Biochemist: The target is a PH domain-containing protein from Archangium, possibly just one domain of it.

Target sequence: MKPPKGFRLEEDGQRATLTWRWYSTDTVALMIVSVFWTVFLLEKHSRLSLLELFFFSSVAGAFVYATLMGLLNSTRVEVGNGELRIQHGPLPFWRMTRSLTMSGGSLTRLYGEEFRNAKGGLSYTLLALDTRGRQVKLVSRLENKEQVLYLERFLEHRLGIEDRPVKGEVAQRDQVA

Starting minibinder: HHHERRRRRRAALRAFFSLAFALFLRVLERDGGEISPESIRFFADLFEYVYYFFVDLLDDDDY

Backbone model:
């Protein structure tokens, strides 16, 4: 099974590494908004109060940082010797752990879930059940069903985890035929 | 409890971007005089998009 668009698979004997960049259509939209806001700020800076200048500069900084995350960040998923490592970077984002390392033996099930975002679109999250039956979020904000299903199968195969249905998971029915 | 924290965060973001929009319009009026209703609507839609983008960016909480 081949990786989805934007995913790169590297196999190095004992290890398999799956990598993708955060670049998306939202990155392009943010870039446009960032340029607009920065131009606005540069044109008006001399006519802004100190409070307005600070506030608008903070907004500009947030837009630029979000754009840079889309342009520079990637996610790296490594599996080897029963160990799972997930890394995000190089730019930090406090809503995501920068590095997560765990034993594959601590996970019993992997599944994807579909979420409706605030803009009305869909995003996908890969989750796991640990040996205590608790949910562990592995990767979030995936763009489409193909990505989450590929990542699920990649990890199940490499970690020896059984592919069993979990309540609420994204279906794979058309691929089994 | 998770829904309440999420609602509080969304409310704070709404207040922040509402203030940002009001200040933005004030700056435009100060420099250029009256702003057309069409321009006000366009910028309101832009700020609404930005609000939802940041809601999505920060909505990565518990299930």

Structural biologist: Every structure and outcome here is a computed prediction, not a laboratory measurement.

Biochemist: What does changing the binder's aspartate 61 to phenylalanine do?

Structural biologist: Predicted binding is improved. In the second helix, Asp61 forms a salt bridge with target Arg95, whereas the ring reaches target Trp22, Phe93, Met96 and Arg141. Covering this largely hydrophobic patch apparently outweighs losing the bridge and some nearby backbone hydrogen bonds. This design becomes the incumbent.

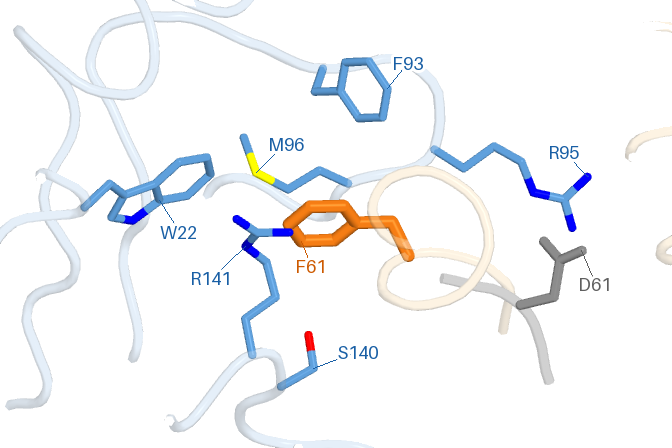
Aspartate 61 to phenylalanine, old side chain gray and new orange, with target Trp22, Phe93, Arg95, Met96 and Arg141 in blue. Dashes in these pictures mark polar contacts in a single prediction; the text follows the consensus of the predictions, so the two can differ.

Biochemist: And leucine 58 to phenylalanine, in the same helix?

Structural biologist: The modelled interaction gets stronger, so we keep it. Both side chains touch target Phe93 and Trp94, but a ring probably fits those aromatic neighbours better.

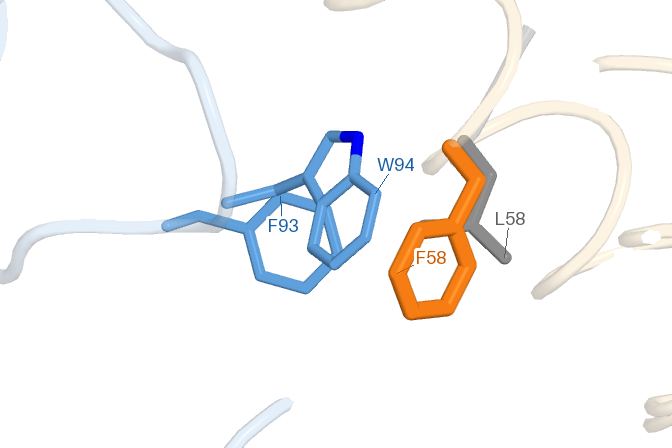
Leucine 58 to phenylalanine, beside target Phe93 and Trp94.

Biochemist: What about aspartate 60 to alanine?

Structural biologist: Predicted binding is unchanged, and Asp60 stays. The salt bridge to target Arg141 goes, while backbone hydrogen bonds to target Lys137 and Ser140 persist, suggesting the charge is dispensable.

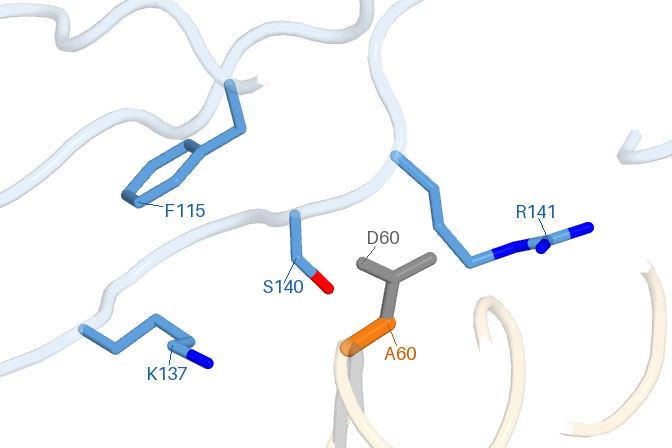
Aspartate 60 to alanine, near target Lys137, Ser140 and Arg141.

Biochemist: Tyrosine 52 to leucine?

Structural biologist: It scores level with the incumbent and is set aside. Either side chain lies against the target's loop residues Ala118 and Lys119, so the ring seems unnecessary.

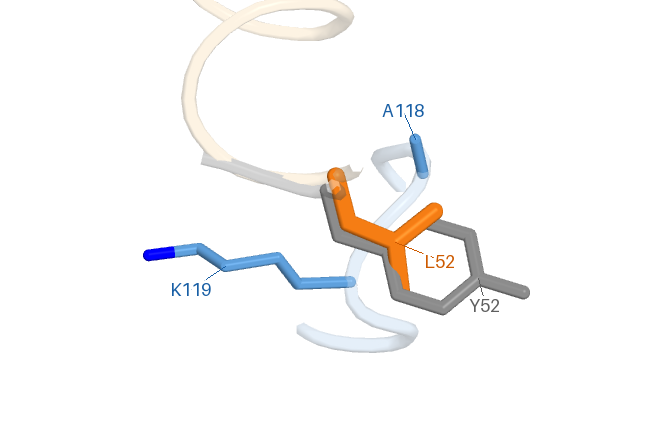
Tyrosine 52 to leucine, beside target Ala118 and Lys119.

Biochemist: In the first helix, how does arginine 5 to tyrosine fare?

Structural biologist: Expected affinity holds steady, so Arg5 remains. Tyrosine still touches target Arg95 and removes a pairing of like charges, but that repulsion appears to cost little.

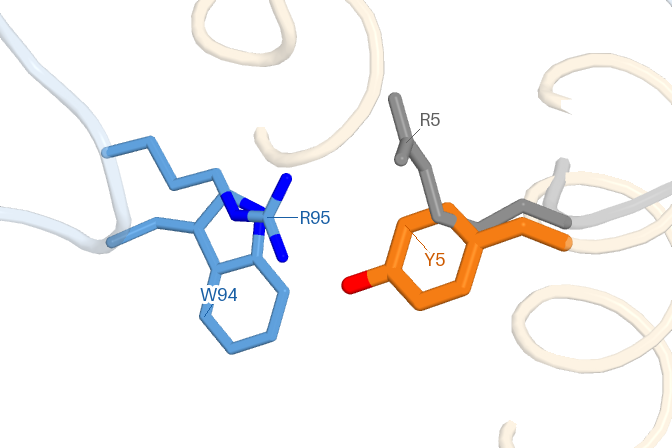
Arginine 5 to tyrosine, near target Trp94 and Arg95.

Biochemist: Suppose we combine phenylalanine 17 to tryptophan with phenylalanine 24 to asparagine?

Structural biologist: That design scores far below the incumbent and is dropped. Trp17 keeps target Phe63 and adds Ala62. Asn24 keeps target Trp37 and gains Phe56, but loses Phe36 and Phe40. A small polar group plausibly suits this aromatic cluster poorly, though either replacement could contribute.

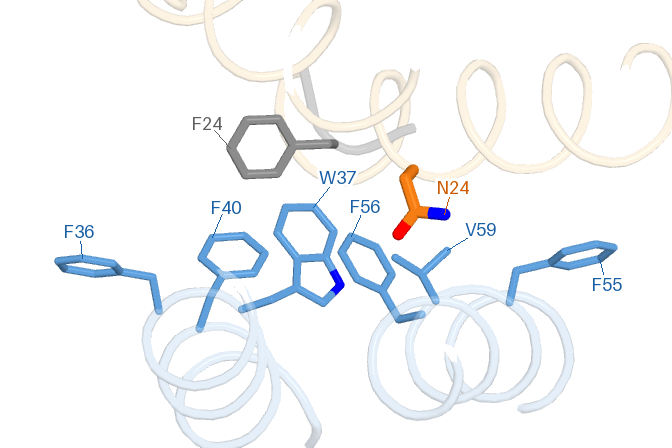
Phenylalanine 24 to asparagine, among target Phe36, Trp37, Phe40 and Phe56.

Biochemist: At the binder's tail, tyrosine 63 to aspartate?

Structural biologist: Predicted binding stays about the same, and the incumbent stands. Tyrosine rests against target Lys137, while aspartate only grazes target Arg95, so the tail's contact looks expendable.

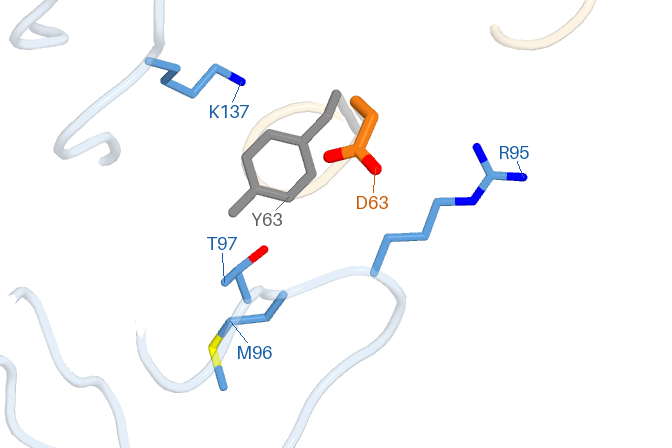
Tyrosine 63 to aspartate, with target Arg95 and Lys137.

Biochemist: How about phenylalanine 24 to isoleucine, with tyrosine 63 to arginine?

Structural biologist: The pair is expected to reduce affinity, so neither is kept. Ile24 retains target Trp37 and Phe40 but misses Phe36, and Arg63 scarcely reaches target Lys137. The shorter, branched isoleucine may fill the cluster less well, but the effects aren't separated.

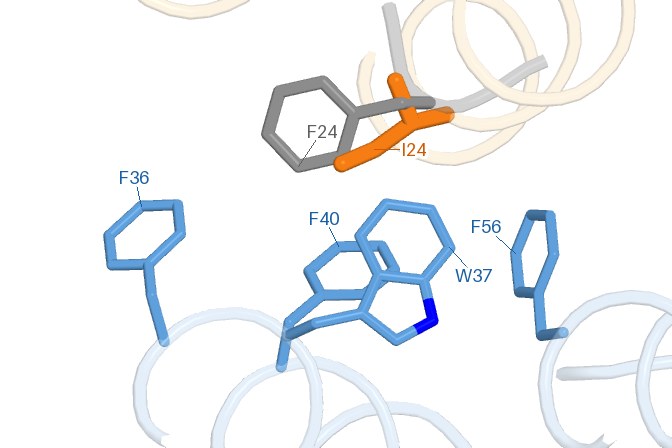
Phenylalanine 24 to isoleucine, among target Phe36, Trp37 and Phe40.

Biochemist: Leucine 19 to alanine, in the first helix?

Structural biologist: The modelled interaction is about as strong, and Leu19 stays. Alanine still meets target Phe55, so the extra bulk seems to add little.

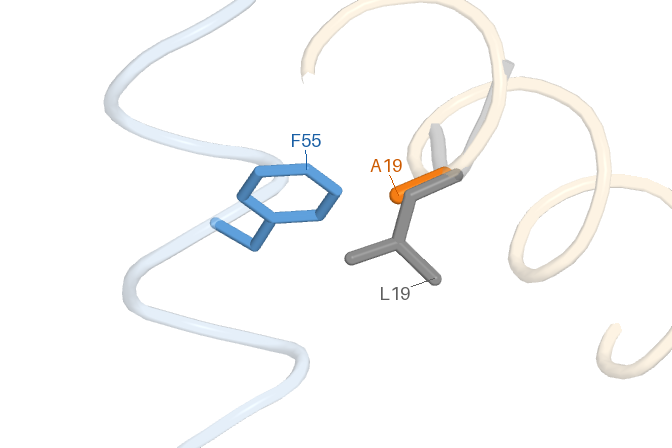
Leucine 19 to alanine, beside target Phe55.

Biochemist: What happens with arginine 26 to aspartate plus phenylalanine 58 to leucine?

Structural biologist: Predicted binding is greatly reduced, and both are discarded. Arg26 has no steady partner, but aspartate puts a negative charge near target Glu52. Leu58 keeps target Phe93 and trades Trp94 for Arg95. Repulsion may compound the loss of a ring already seen to help.

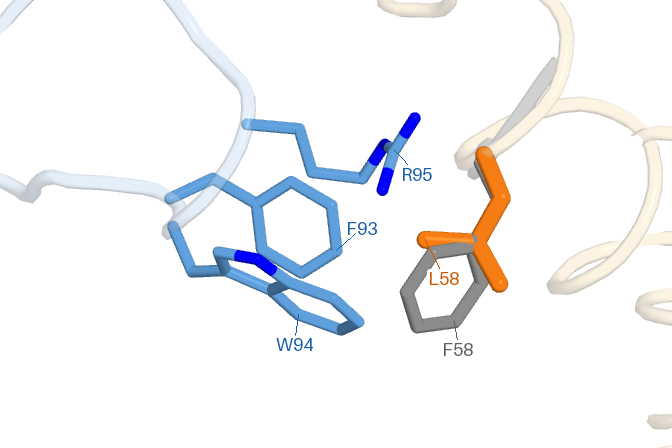
Phenylalanine 58 to leucine, with target Phe93, Trp94 and Arg95.

Biochemist: And phenylalanine 16 to tyrosine, together with tyrosine 52 to leucine?

Structural biologist: This is predicted to boost binding, and both enter the incumbent. Tyr16 preserves the contacts with target Phe55 and Val59, adding hydrogen bonds to target Ser58 and the backbone of Ser58 and Val59. Leu52 keeps its predecessor's partners and was neutral alone, so the new hydroxyl probably explains the gain.

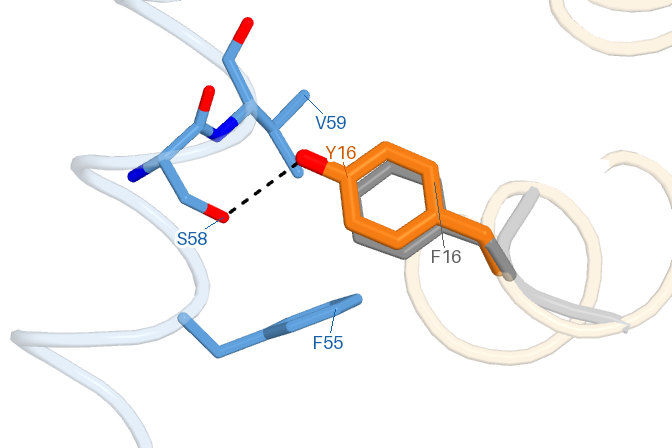
Phenylalanine 16 to tyrosine, beside target Phe55, Ser58 and Val59.

Biochemist: Phenylalanine 24 to methionine?

Structural biologist: It scores alongside the incumbent, which keeps Phe24. Methionine reaches target Phe36, Trp37 and Phe40 just as the ring does, suggesting that hydrophobic reach matters more here than aromaticity.

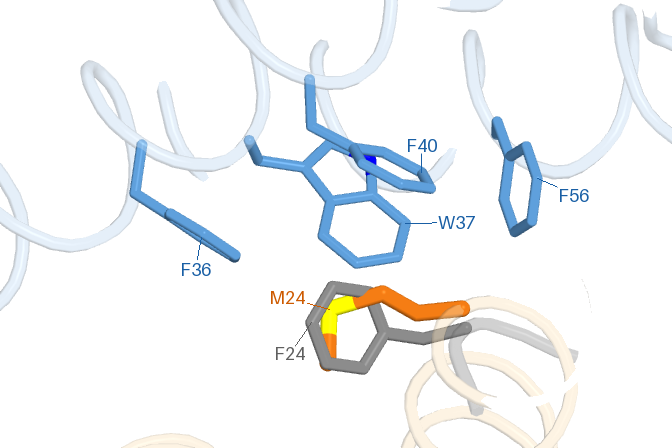
Phenylalanine 24 to methionine, among target Phe36, Trp37 and Phe40.

Biochemist: In the second helix, phenylalanine 53 to tyrosine with phenylalanine 58 to leucine?

Structural biologist: The modelled interaction gets weaker, so we keep neither. Tyr53 holds target Asp26 and Leu30 but loses Ala66, while Leu58 still touches target Phe93 and Trp94. Undoing the earlier gain at 58 could suffice, leaving tyrosine's effect uncertain.

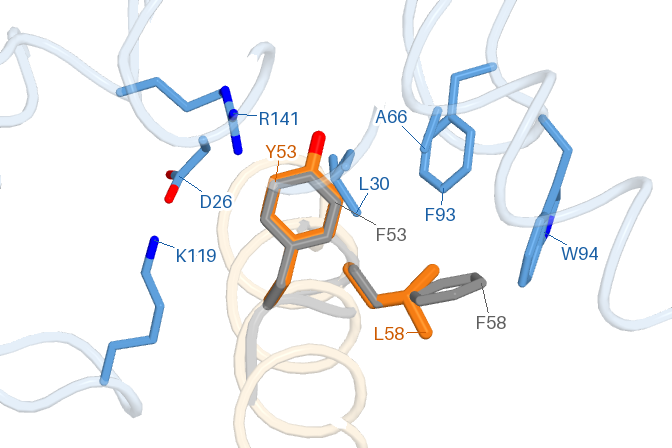
Phenylalanine 53 to tyrosine and phenylalanine 58 to leucine, with target Asp26, Leu30, Ala66, Phe93 and Trp94.

Biochemist: Arginine 5 to methionine?

Structural biologist: Predicted binding is unchanged, as is the incumbent. Methionine removes the positive charge near target Arg95 but finds no lasting partner.

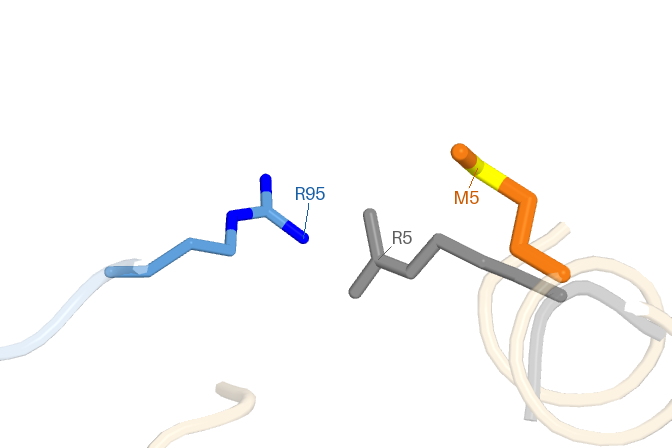
Arginine 5 to methionine, near target Arg95.

Biochemist: Nearby, arginine 8 to alanine?

Structural biologist: Expected affinity is much the same, so Arg8 stays. Neither side chain consistently touches the target.

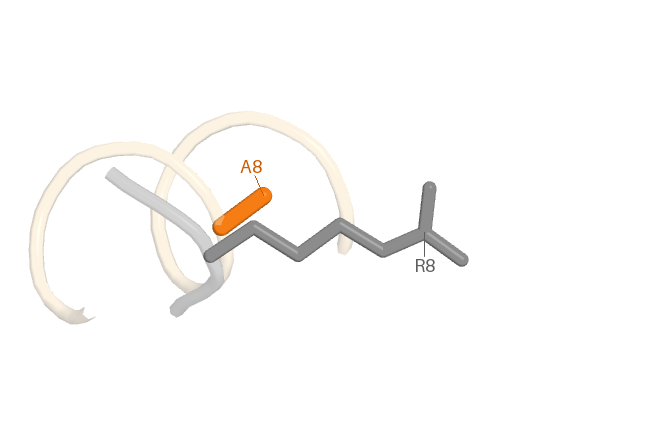
Arginine 8 to alanine, with no target residue close enough to draw.

Biochemist: What does leucine 57 to isoleucine do?

Structural biologist: It scores on a par with the incumbent and isn't adopted. Both isomers touch target Phe93, and isoleucine's added contact with target Arg141 brings no evident benefit.

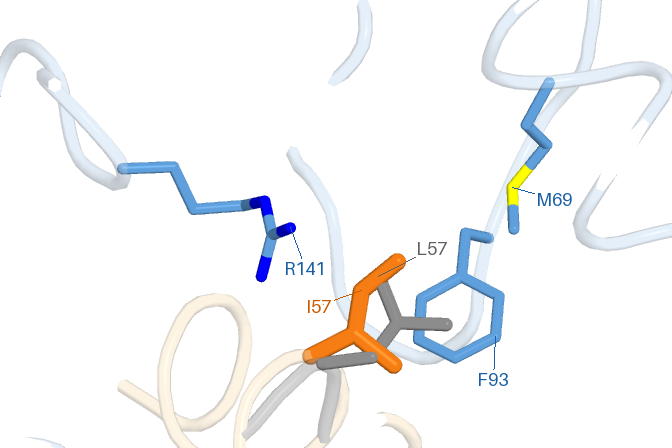
Leucine 57 to isoleucine, near target Phe93 and Arg141.

Biochemist: Aspartate 59 to glutamate?

Structural biologist: The modelled interaction holds level, and Asp59 remains. Either acid merely brushes target Lys137, so the extra length appears to offer nothing.

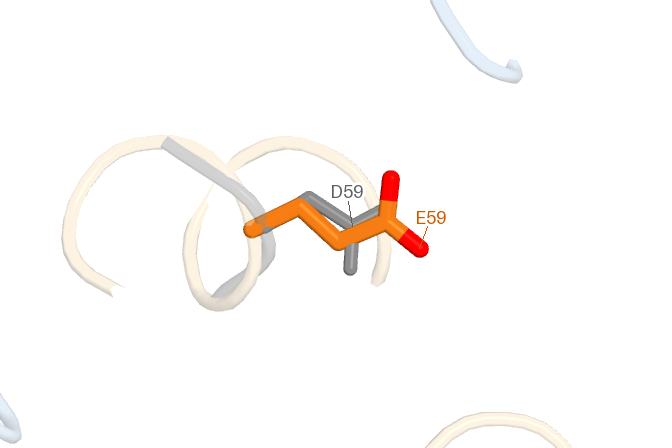
Aspartate 59 to glutamate, with no target residue near enough to show.

Biochemist: And aspartate 60 to serine?

Structural biologist: Predicted binding is unchanged, so the incumbent stands. Like alanine, serine gives up the salt bridge to target Arg141 but keeps the backbone hydrogen bonds to target Lys137 and Ser140.

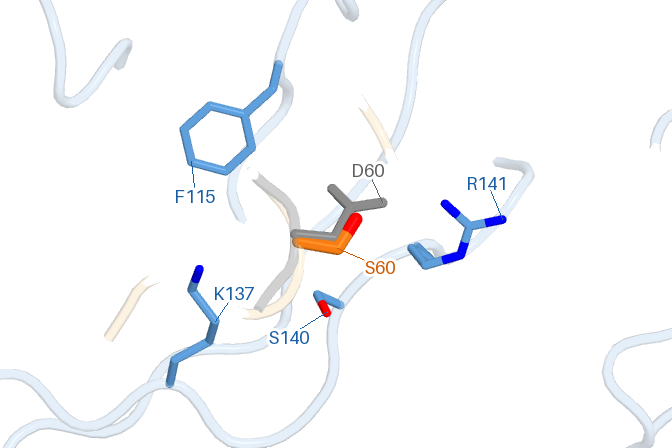
Aspartate 60 to serine, near target Lys137, Ser140 and Arg141.

Biochemist: Which design comes out best overall?

Structural biologist: The one carrying Tyr16, Leu52, Phe58 and Phe61. It scores far above the start, and its interface is predicted with confidence.

Final sequence: HHHERRRRRRAALRAYFSLAFALFLRVLERDGGEISPESIRFFADLFEYVYLFFVDLFDDFDY

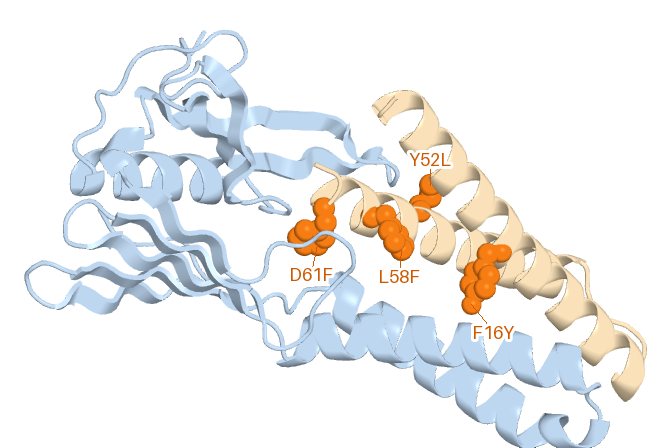
The final complex, target pale blue and binder pale orange, with side chains that differ from the start as orange spheres.

Biochemist: So what does this target want from a binder?

Structural biologist: The predictions favor broad hydrophobic coverage with well-placed polar groups. On the binder's second helix, they favor phenylalanines at 58 and 61 against the target's patch of Trp22, Phe93, Trp94 and Met96. On the first, they favor tyrosine at 16, hydrogen bonding around target Ser58, and phenylalanine or methionine at 24, spanning target Phe36, Trp37 and Phe40.

The binder's Leu23, Val27, Phe43, Phe47 and Phe54 also cover the target's hydrophobic helices, while its Arg30 pairs with target Glu52 and its Asp31 with target Lys44 and Arg47, though none of these is varied. Binder positions 5, 8, 19, 52, 57, 59, 60 and 63 each tolerate the single replacements tried.

The predictions argue against returning to leucine at 58 or aspartate at 61. More tentatively, since these appear only in paired replacements, they disfavor short or polar side chains at 24 and an acid at 26, near target Glu52.